User: Which surface of the bacterial transcriptional regulator NsrR does this minibinder cover?

Target: MQFTHFTDYSLRTLIYLGARQDRLATISEIAESYGISQSHLTKVVHQLANRGYIQTTRGKGGGIRLAHSPQLINIGAVVRDMEENINLVECFNPNNQSCPLLPGCTLKSVLATARKNFFDTLNRYTLADLLTNQTSLNKMFDLKEPAQKN

Starting binder: DMDRLLERLFAILRRAIARVRRRGSPERMRMLERLYRELRRVARRDLDRAYKLVQEMQNLFREIMDEEEYDRFFREVMRVLWAIDRERRRRQ

Folding the sequences together gives this model.
Amino acid sequence: MQFTHFTDYSLRTLIYLGARQDRLATISEIAESYGISQSHLTKVVHQLANRGYIQTTRGKGGGIRLAHSPQLINIGAVVRDMEENINLVECFNPNNQSCPLLPGCTLKSVLATARKNFFDTLNRYTLADLLTNQTSLNKMFDLKEPAQKN
Amino acid sequence: DMDRLLERLFAILRRAIARVRRRGSPERMRMLERLYRELRRVARRDLDRAYKLVQEMQNLFREIMDEEEYDRFFREVMRVLWAIDRERRRRQ
């Protein structure tokens, strides 16, 4: 299973902002730190703001910051909010029930359990749990070269 | 204000306890009641402790509720916790 770039960039943005709570951050500096497209980050930032995870301030001296304490940002919830394709197989989609193995499909039951365990794990963690080494994170974001490509 | 937001949080959690009372094991239900009492005792003086107590209660509810029920409950709780946290930040 692979997260979309959208979900991955959302988690990275939240980690950066968690490490930089002392000031507003710009899309440009986050893009430079991770070596990723500003146009992708603009879309990510808009969705994170719409979901209430971050606040944006326009104009000169503006930027973005976390809307809430990192301990109130649940990782499982972020993934569920940002990941458009959480179905492991077609038959998880309630609009696609044409599979002849339904009802009573053992494979569907096993995969539903695996998906539940995946989110049960993520639900136990907050953004605060991902920020346990603040000194390393600060050095990483201050020392990263902007030319690194993805 | 803060008092009103905290009473809303308490009401949501009390109702959730009542909703799952017949589904949870006696041990889980006793722990939920204990956590609820502790939350009411500390919330006005130690919000970081309160956030942690709510997270512990959420973990127990997740083991009892089905996925859709838990998601609705989780979102309802987080909406109020986020409002509490915004009010906390306003006062700093």
């Amino acid at each position: 299973m692979q997260f979309t770039h959208f979900t991955d960039y959302s988690l990275r943005t939240l980690i950066y902002l968690g490490a930089r709570q002392d000031r507003l951050a710009t899309i440009s500096e986050i893009a430079e730190s991770y070596g990723i497209s500003q146009s992708h980050l603009t879309k990510v930032v808009h969705q994170l703001a719409n979901r209430g995870y971050i606040q944006t301030t326009r104009g000169k001296g503006g930027g973005i910051r976390l809307a809430h304490s990192p301990q109130l940002i649940n990782i499982g919830a972020v993934v569920r909010d940002m990941e458009e394709n959480i179905n492991l197989v077609e038959c998880f989609n309630p609009n696609n029930q044409s599979c002849p193995l339904l009802p009573g499909c053992t494979l569907k039951s096993v995969l539903a359990t695996a998906r539940k365990n995946f989110f049960d794990t993520l639900n136990r963690y907050t953004l605060a749990d991902l920020l346990t080494n603040q000194t390393s994170l600060n050095k990483m974001f201050d020392l990263k070269e902007p030319a690194q490509k993805n | 204000d803060m008092d009103r937001l905290l009473e809303r949080l308490f009401a949501i959690l009390r109702r959730a306890i009542a909703r799952v009372r017949r589904r949870g094991s006696p041990e889980r239900m006793r722990m939920l009641e204990r956590l609820y009492r502790e939350l009411r005792r500390v919330a006005r003086r130690d919000l970081d402790r309160a956030y942690k107590l709510v997270q512990e209660m959420q973990n127990l509810f997740r083991e009892i509720m089905d996925e859709e029920e838990y998601d609705r409950f989780f979102r309802e709780v987080m909406r109020v916790l986020w409002a509490i946290d915004r009010e906390r930040r306003r006062r700093q």

Model: It covers a loop patch around the target's H68, S69, Q71 and L72, and helices bearing R80, D81, R115, D120 and R124. The binder meets them with its third and fourth helices. Every structure and outcome here comes from computation, not experiment.

User: Are E67D and D85I likely to hurt the interaction?

Model: Yes, they are predicted to hurt it badly. E67 forms a salt bridge with target R115, and D85 hydrogen-bonds to the backbone of target S69. Aspartate has less reach and isoleucine cannot make that bond, but the mutant has no reliable modelled placement, so the cause is uncertain.

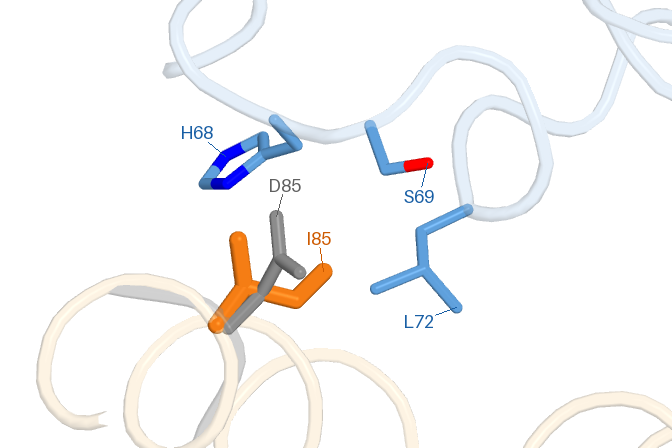
D85I, laid onto the earlier design's pose near target H68, S69 and L72, with the old side chain gray, the new one orange and target residues blue. The close-ups each come from a single predicted structure, whose polar contacts are dashed; the discussion ignores those that don't recur across predictions.

User: Would R62A with W82Y tighten or loosen the grip?

Model: Neither, by prediction. Alanine gives up the salt bridge to target D120 but also removes a positive charge near target R124, perhaps an even trade. Tyrosine keeps tryptophan's packing against target H68 and L72, though not its contact with Y53 or its backbone hydrogen bond.

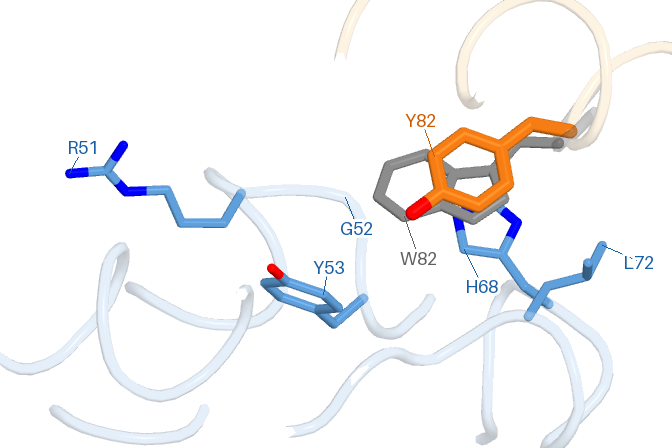
W82Y near target Y53, H68 and L72.

User: Suppose R62N and D71E are introduced. What happens to binding?

Model: It is predicted to improve, making this mutant the current lead. N62 hydrogen-bonds to target D120 without arginine's charge, which may help the binder's E63 form its new salt bridge with target R124. E71 keeps the bridge to target R80. Hydrogen bonds also appear from D48's backbone to target Q71 and from Q55 to target N123's backbone. Neither substitution can claim the gain alone.

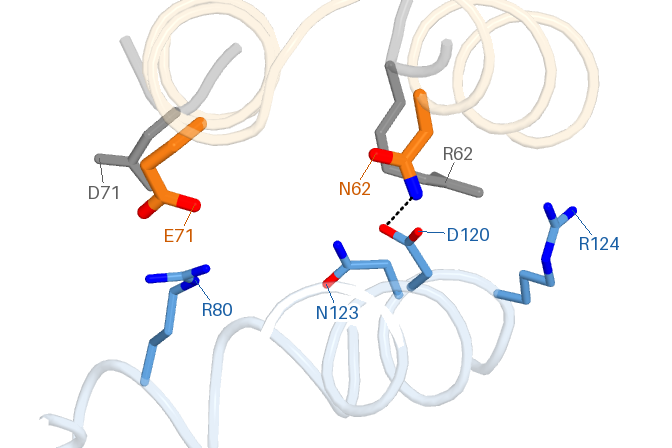
R62N and D71E with target R80, D120, N123 and R124.

User: Are N62Y, E67K and L81F likely to do harm?

Model: Yes, a large loss is predicted. Lysine puts a positive charge where E67 pairs with target R80 and R115, while bulky rings replace N62 at target D120 and L81 at target L72. Repulsion and crowding are plausible, but no dependable bound structure emerges.

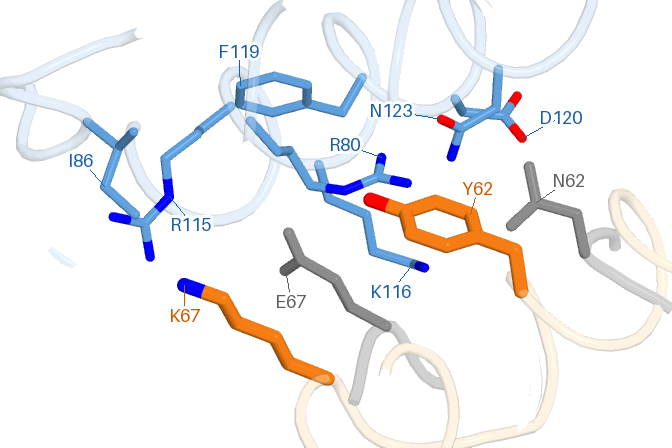
N62Y and E67K with target R80, R115 and D120.

User: Would Y51D, N59R and L81F firm up the hold or relax it?

Model: Relax it greatly, the prediction says. Y51 packs against target Q71 and L72, and L81 against L72; their replacements only graze those residues. R59 finds no stable partner, and the lead's new bonds from D48, Q55 and E63 disappear. Poorer packing around target L72 may unsettle the wider interface.

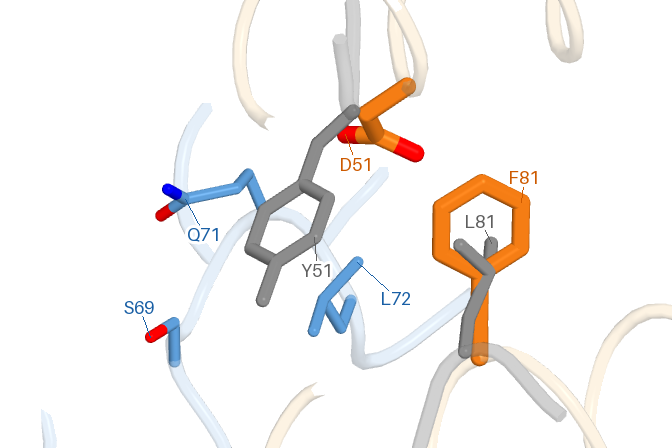
Y51D and L81F near target S69, Q71 and L72.

User: What happens if D48R, M78Q and R89M go in?

Model: Predicted binding improves, and this becomes the current lead. R48 keeps the backbone hydrogen bond to target Q71. Q78 leaves target L72 and just brushes Y53 and A77, while M89 loses arginine's hydrogen bond to target A67's backbone. These contacts don't explain the gain.

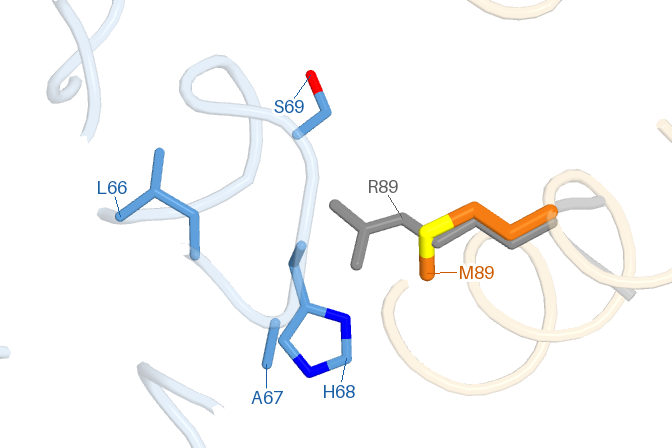
R89M beside target A67, H68 and S69.

User: Would N59R, D85E and M89K hurt?

Model: Yes, modelled binding weakens. The longer E85 adds hydrogen bonds to target H68 and S69, but K89 makes only glancing contact and R59 loses asparagine's packing against target R124. The bonds from R48 to target Q71, Q55 to target N123 and N62 to target D120 also go, possibly outweighing the local gain.

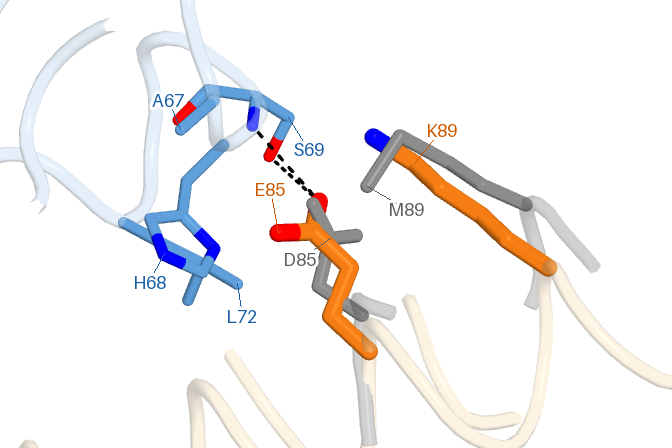
D85E and M89K with target A67, H68, S69 and L72.

User: Do E63S, E71R and F74Y tighten or loosen the grip?

Model: They are expected to loosen it sharply. S63 loses the salt bridge to target R124. R71 bridges to target D81 but sets a positive charge beside R80, glutamate's former partner. Y74 packs against target N74 and A77 as phenylalanine does, so the lost acids are the likelier cause.

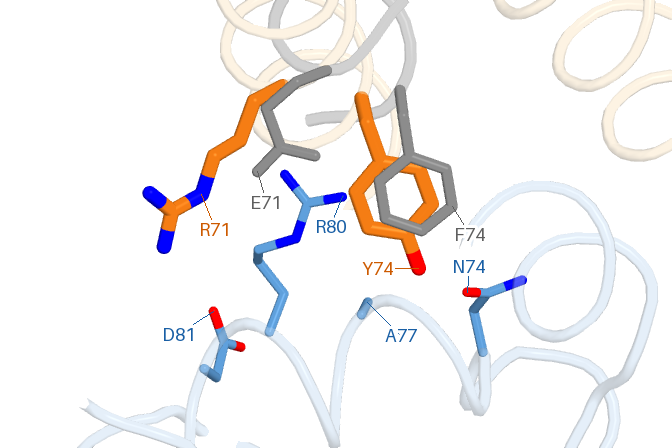
F74Y and E71R with target N74, A77, R80 and D81.

User: Suppose the binder takes Y51F and N59R. What follows?

Model: Binding is predicted to weaken. F51 still packs against target Q71 and L72 without the hydroxyl. R59 scarcely reaches target R124, and Q55 loses its bond to target N123's backbone. Either substitution could be responsible.

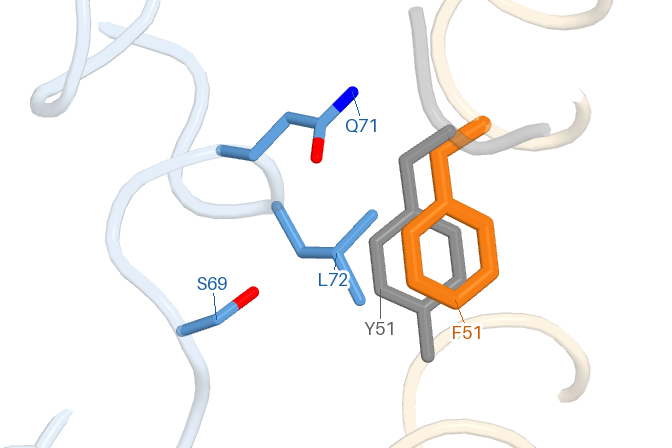
Y51F near target S69, Q71 and L72.

User: Is Q55N with N59R likely to hurt?

Model: No, the predicted interaction stays about the same, so the lead stands. The shorter N55 switches its hydrogen bond from target N123's backbone to Q71's. R59 now bonds to target R124's backbone and forms a salt bridge with D129, suggesting that arginine is tolerated here when it finds partners.

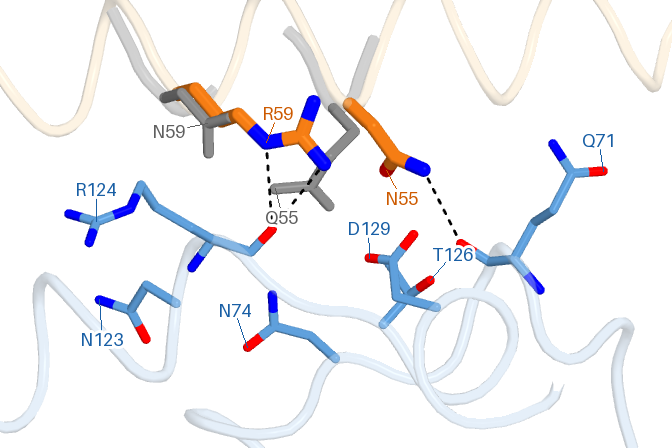
Q55N and N59R with target Q71, N123, R124 and D129.

User: Would E67I and L81F strengthen or weaken the hold?

Model: Weaken it severely, by prediction. I67 packs against target K116 but cannot replace the salt bridge to R115. F81 still meets target L72, yet the binder's W82 loses its packing there, perhaps displaced by the new ring.

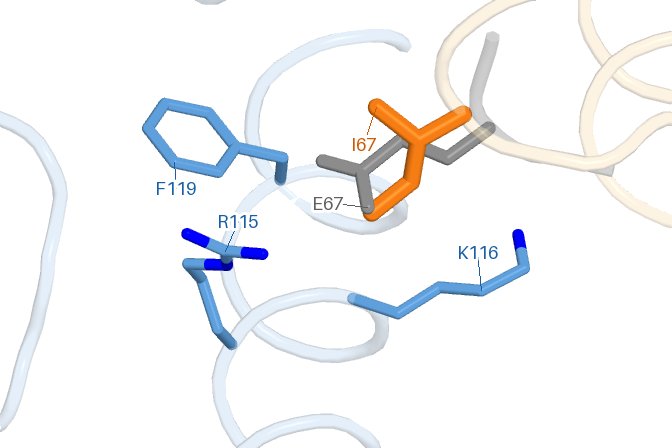
E67I near target R115, K116 and F119.

User: What would Y51W, N59S and N62H do to binding?

Model: They are expected to reduce it. W51 extends its packing to target S69, and H62 hydrogen-bonds to target N123 as well as D120. However, S59 has little contact with target R124, and E67 shifts from target R115 to K116. The larger side chains may nudge the helices out of position.

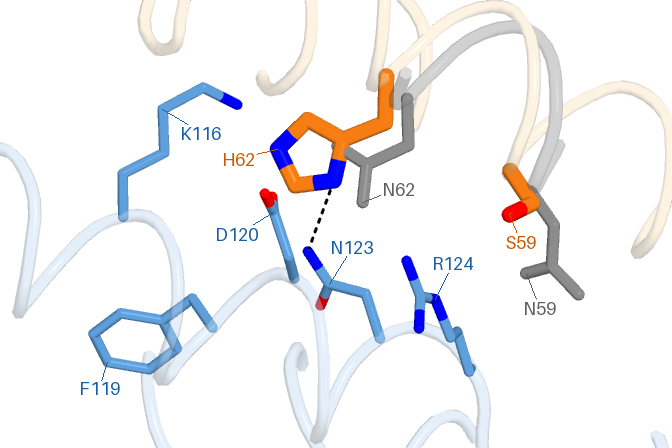
N62H and N59S with target K116, D120, N123 and R124.

User: Are N62Q and Q78M likely to be harmful?

Model: No, little change is predicted, and neither is carried forward. Q62 hydrogen-bonds to target D120's backbone and to N123, so either amide seems to suit this spot. M78 regains packing against target L72 without evident benefit.

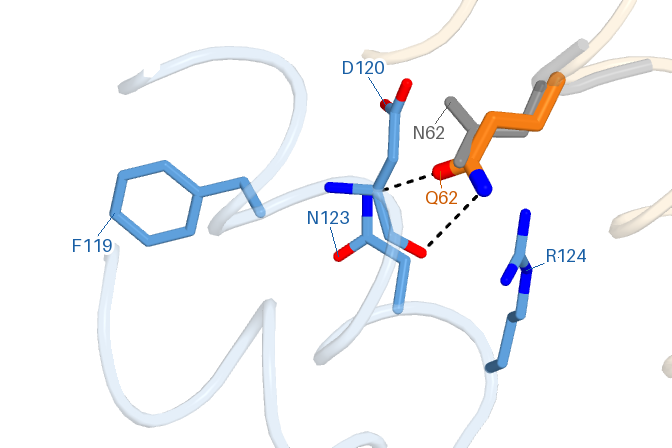
N62Q with target D120, N123 and R124.

User: Would Y51E, K52M and R75L tighten or loosen things?

Model: Loosen them greatly, in the prediction. E51 hydrogen-bonds to target Q71 and still touches L72, but lacks a ring, and W82 loses its packing on that leucine. M52 drops lysine's faint contact with target Q71, and L75 forfeits the salt bridge to target D81. Both the ring and the bridge may matter.

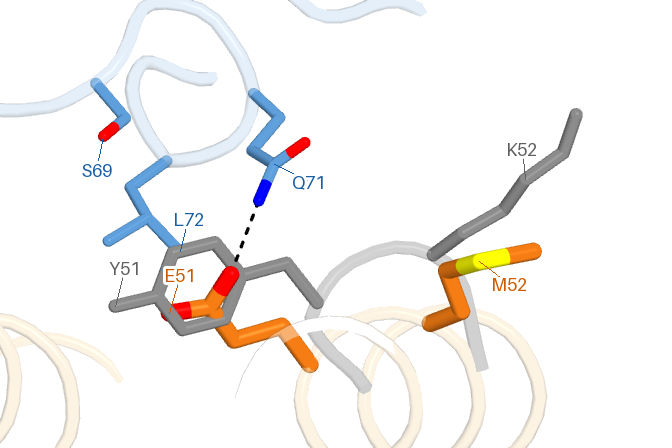
Y51E and K52M near target S69, Q71 and L72.

User: Suppose N59R, N62E and R75Q are introduced. How does binding respond?

Model: It is predicted to fall steeply. E62 hydrogen-bonds to target N123 but places an acid beside D120, which probably repels it. Q75 loses the bridge to target D81, and R59 has no lasting contact.

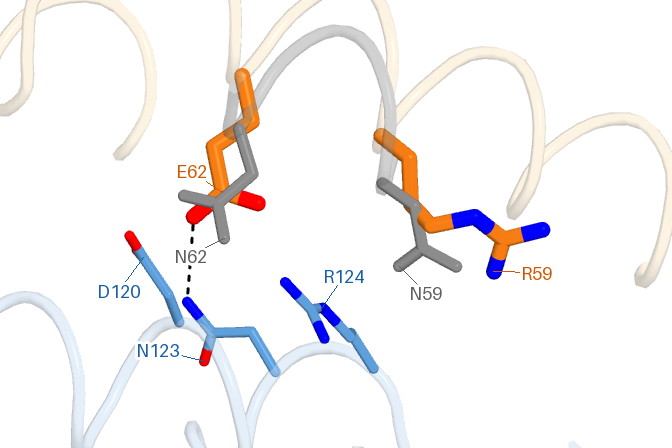
N62E and N59R with target D120, N123 and R124.

User: Which design is best overall?

Model: The lead carrying D48R, R62N, D71E, M78Q and R89M, whose confidently modelled interface is predicted to be far better than the starting one.

Final binder: DMDRLLERLFAILRRAIARVRRRGSPERMRMLERLYRELRRVARRDLRRAYKLVQEMQNLFNEIMDEEEYERFFREVQRVLWAIDRERMRRQ

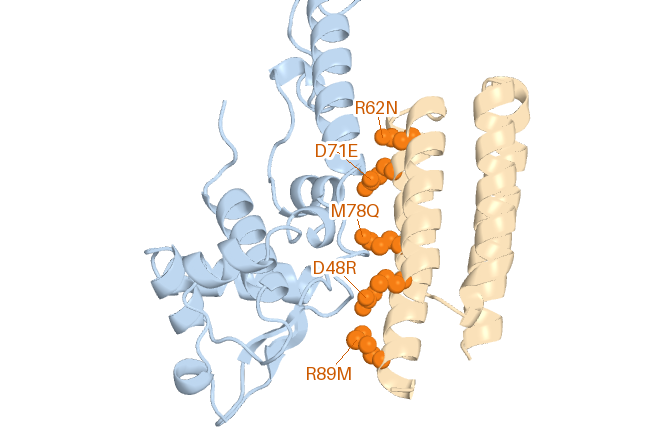
The final complex, with the target pale blue, the binder pale orange and side chains that differ from the start as orange spheres.

User: What does this target want from a binder?

Model: The predictions favor hydrophobic packing flanked by matched charges, though every mutant combines substitutions, so individual roles are inferred. Around target L72, they favor tyrosine at binder position 51, leucine at 81, an aromatic at 82, and aspartate at 85 to bond with target S69's backbone. The binder's F74 covers target N74 and A77.

Binder glutamates at 63, 67 and 71 suit target R124, R115 and R80 respectively, and arginine at 75 suits target D81. Neutral amides at binder positions 55, 59 and 62 fit the stretch from target D120 to R124.

In the binder, the predictions argue against acids at 51 or 62, phenylalanine at 81, a positive charge at 67 or 71, and giving up E63, E67 or R75.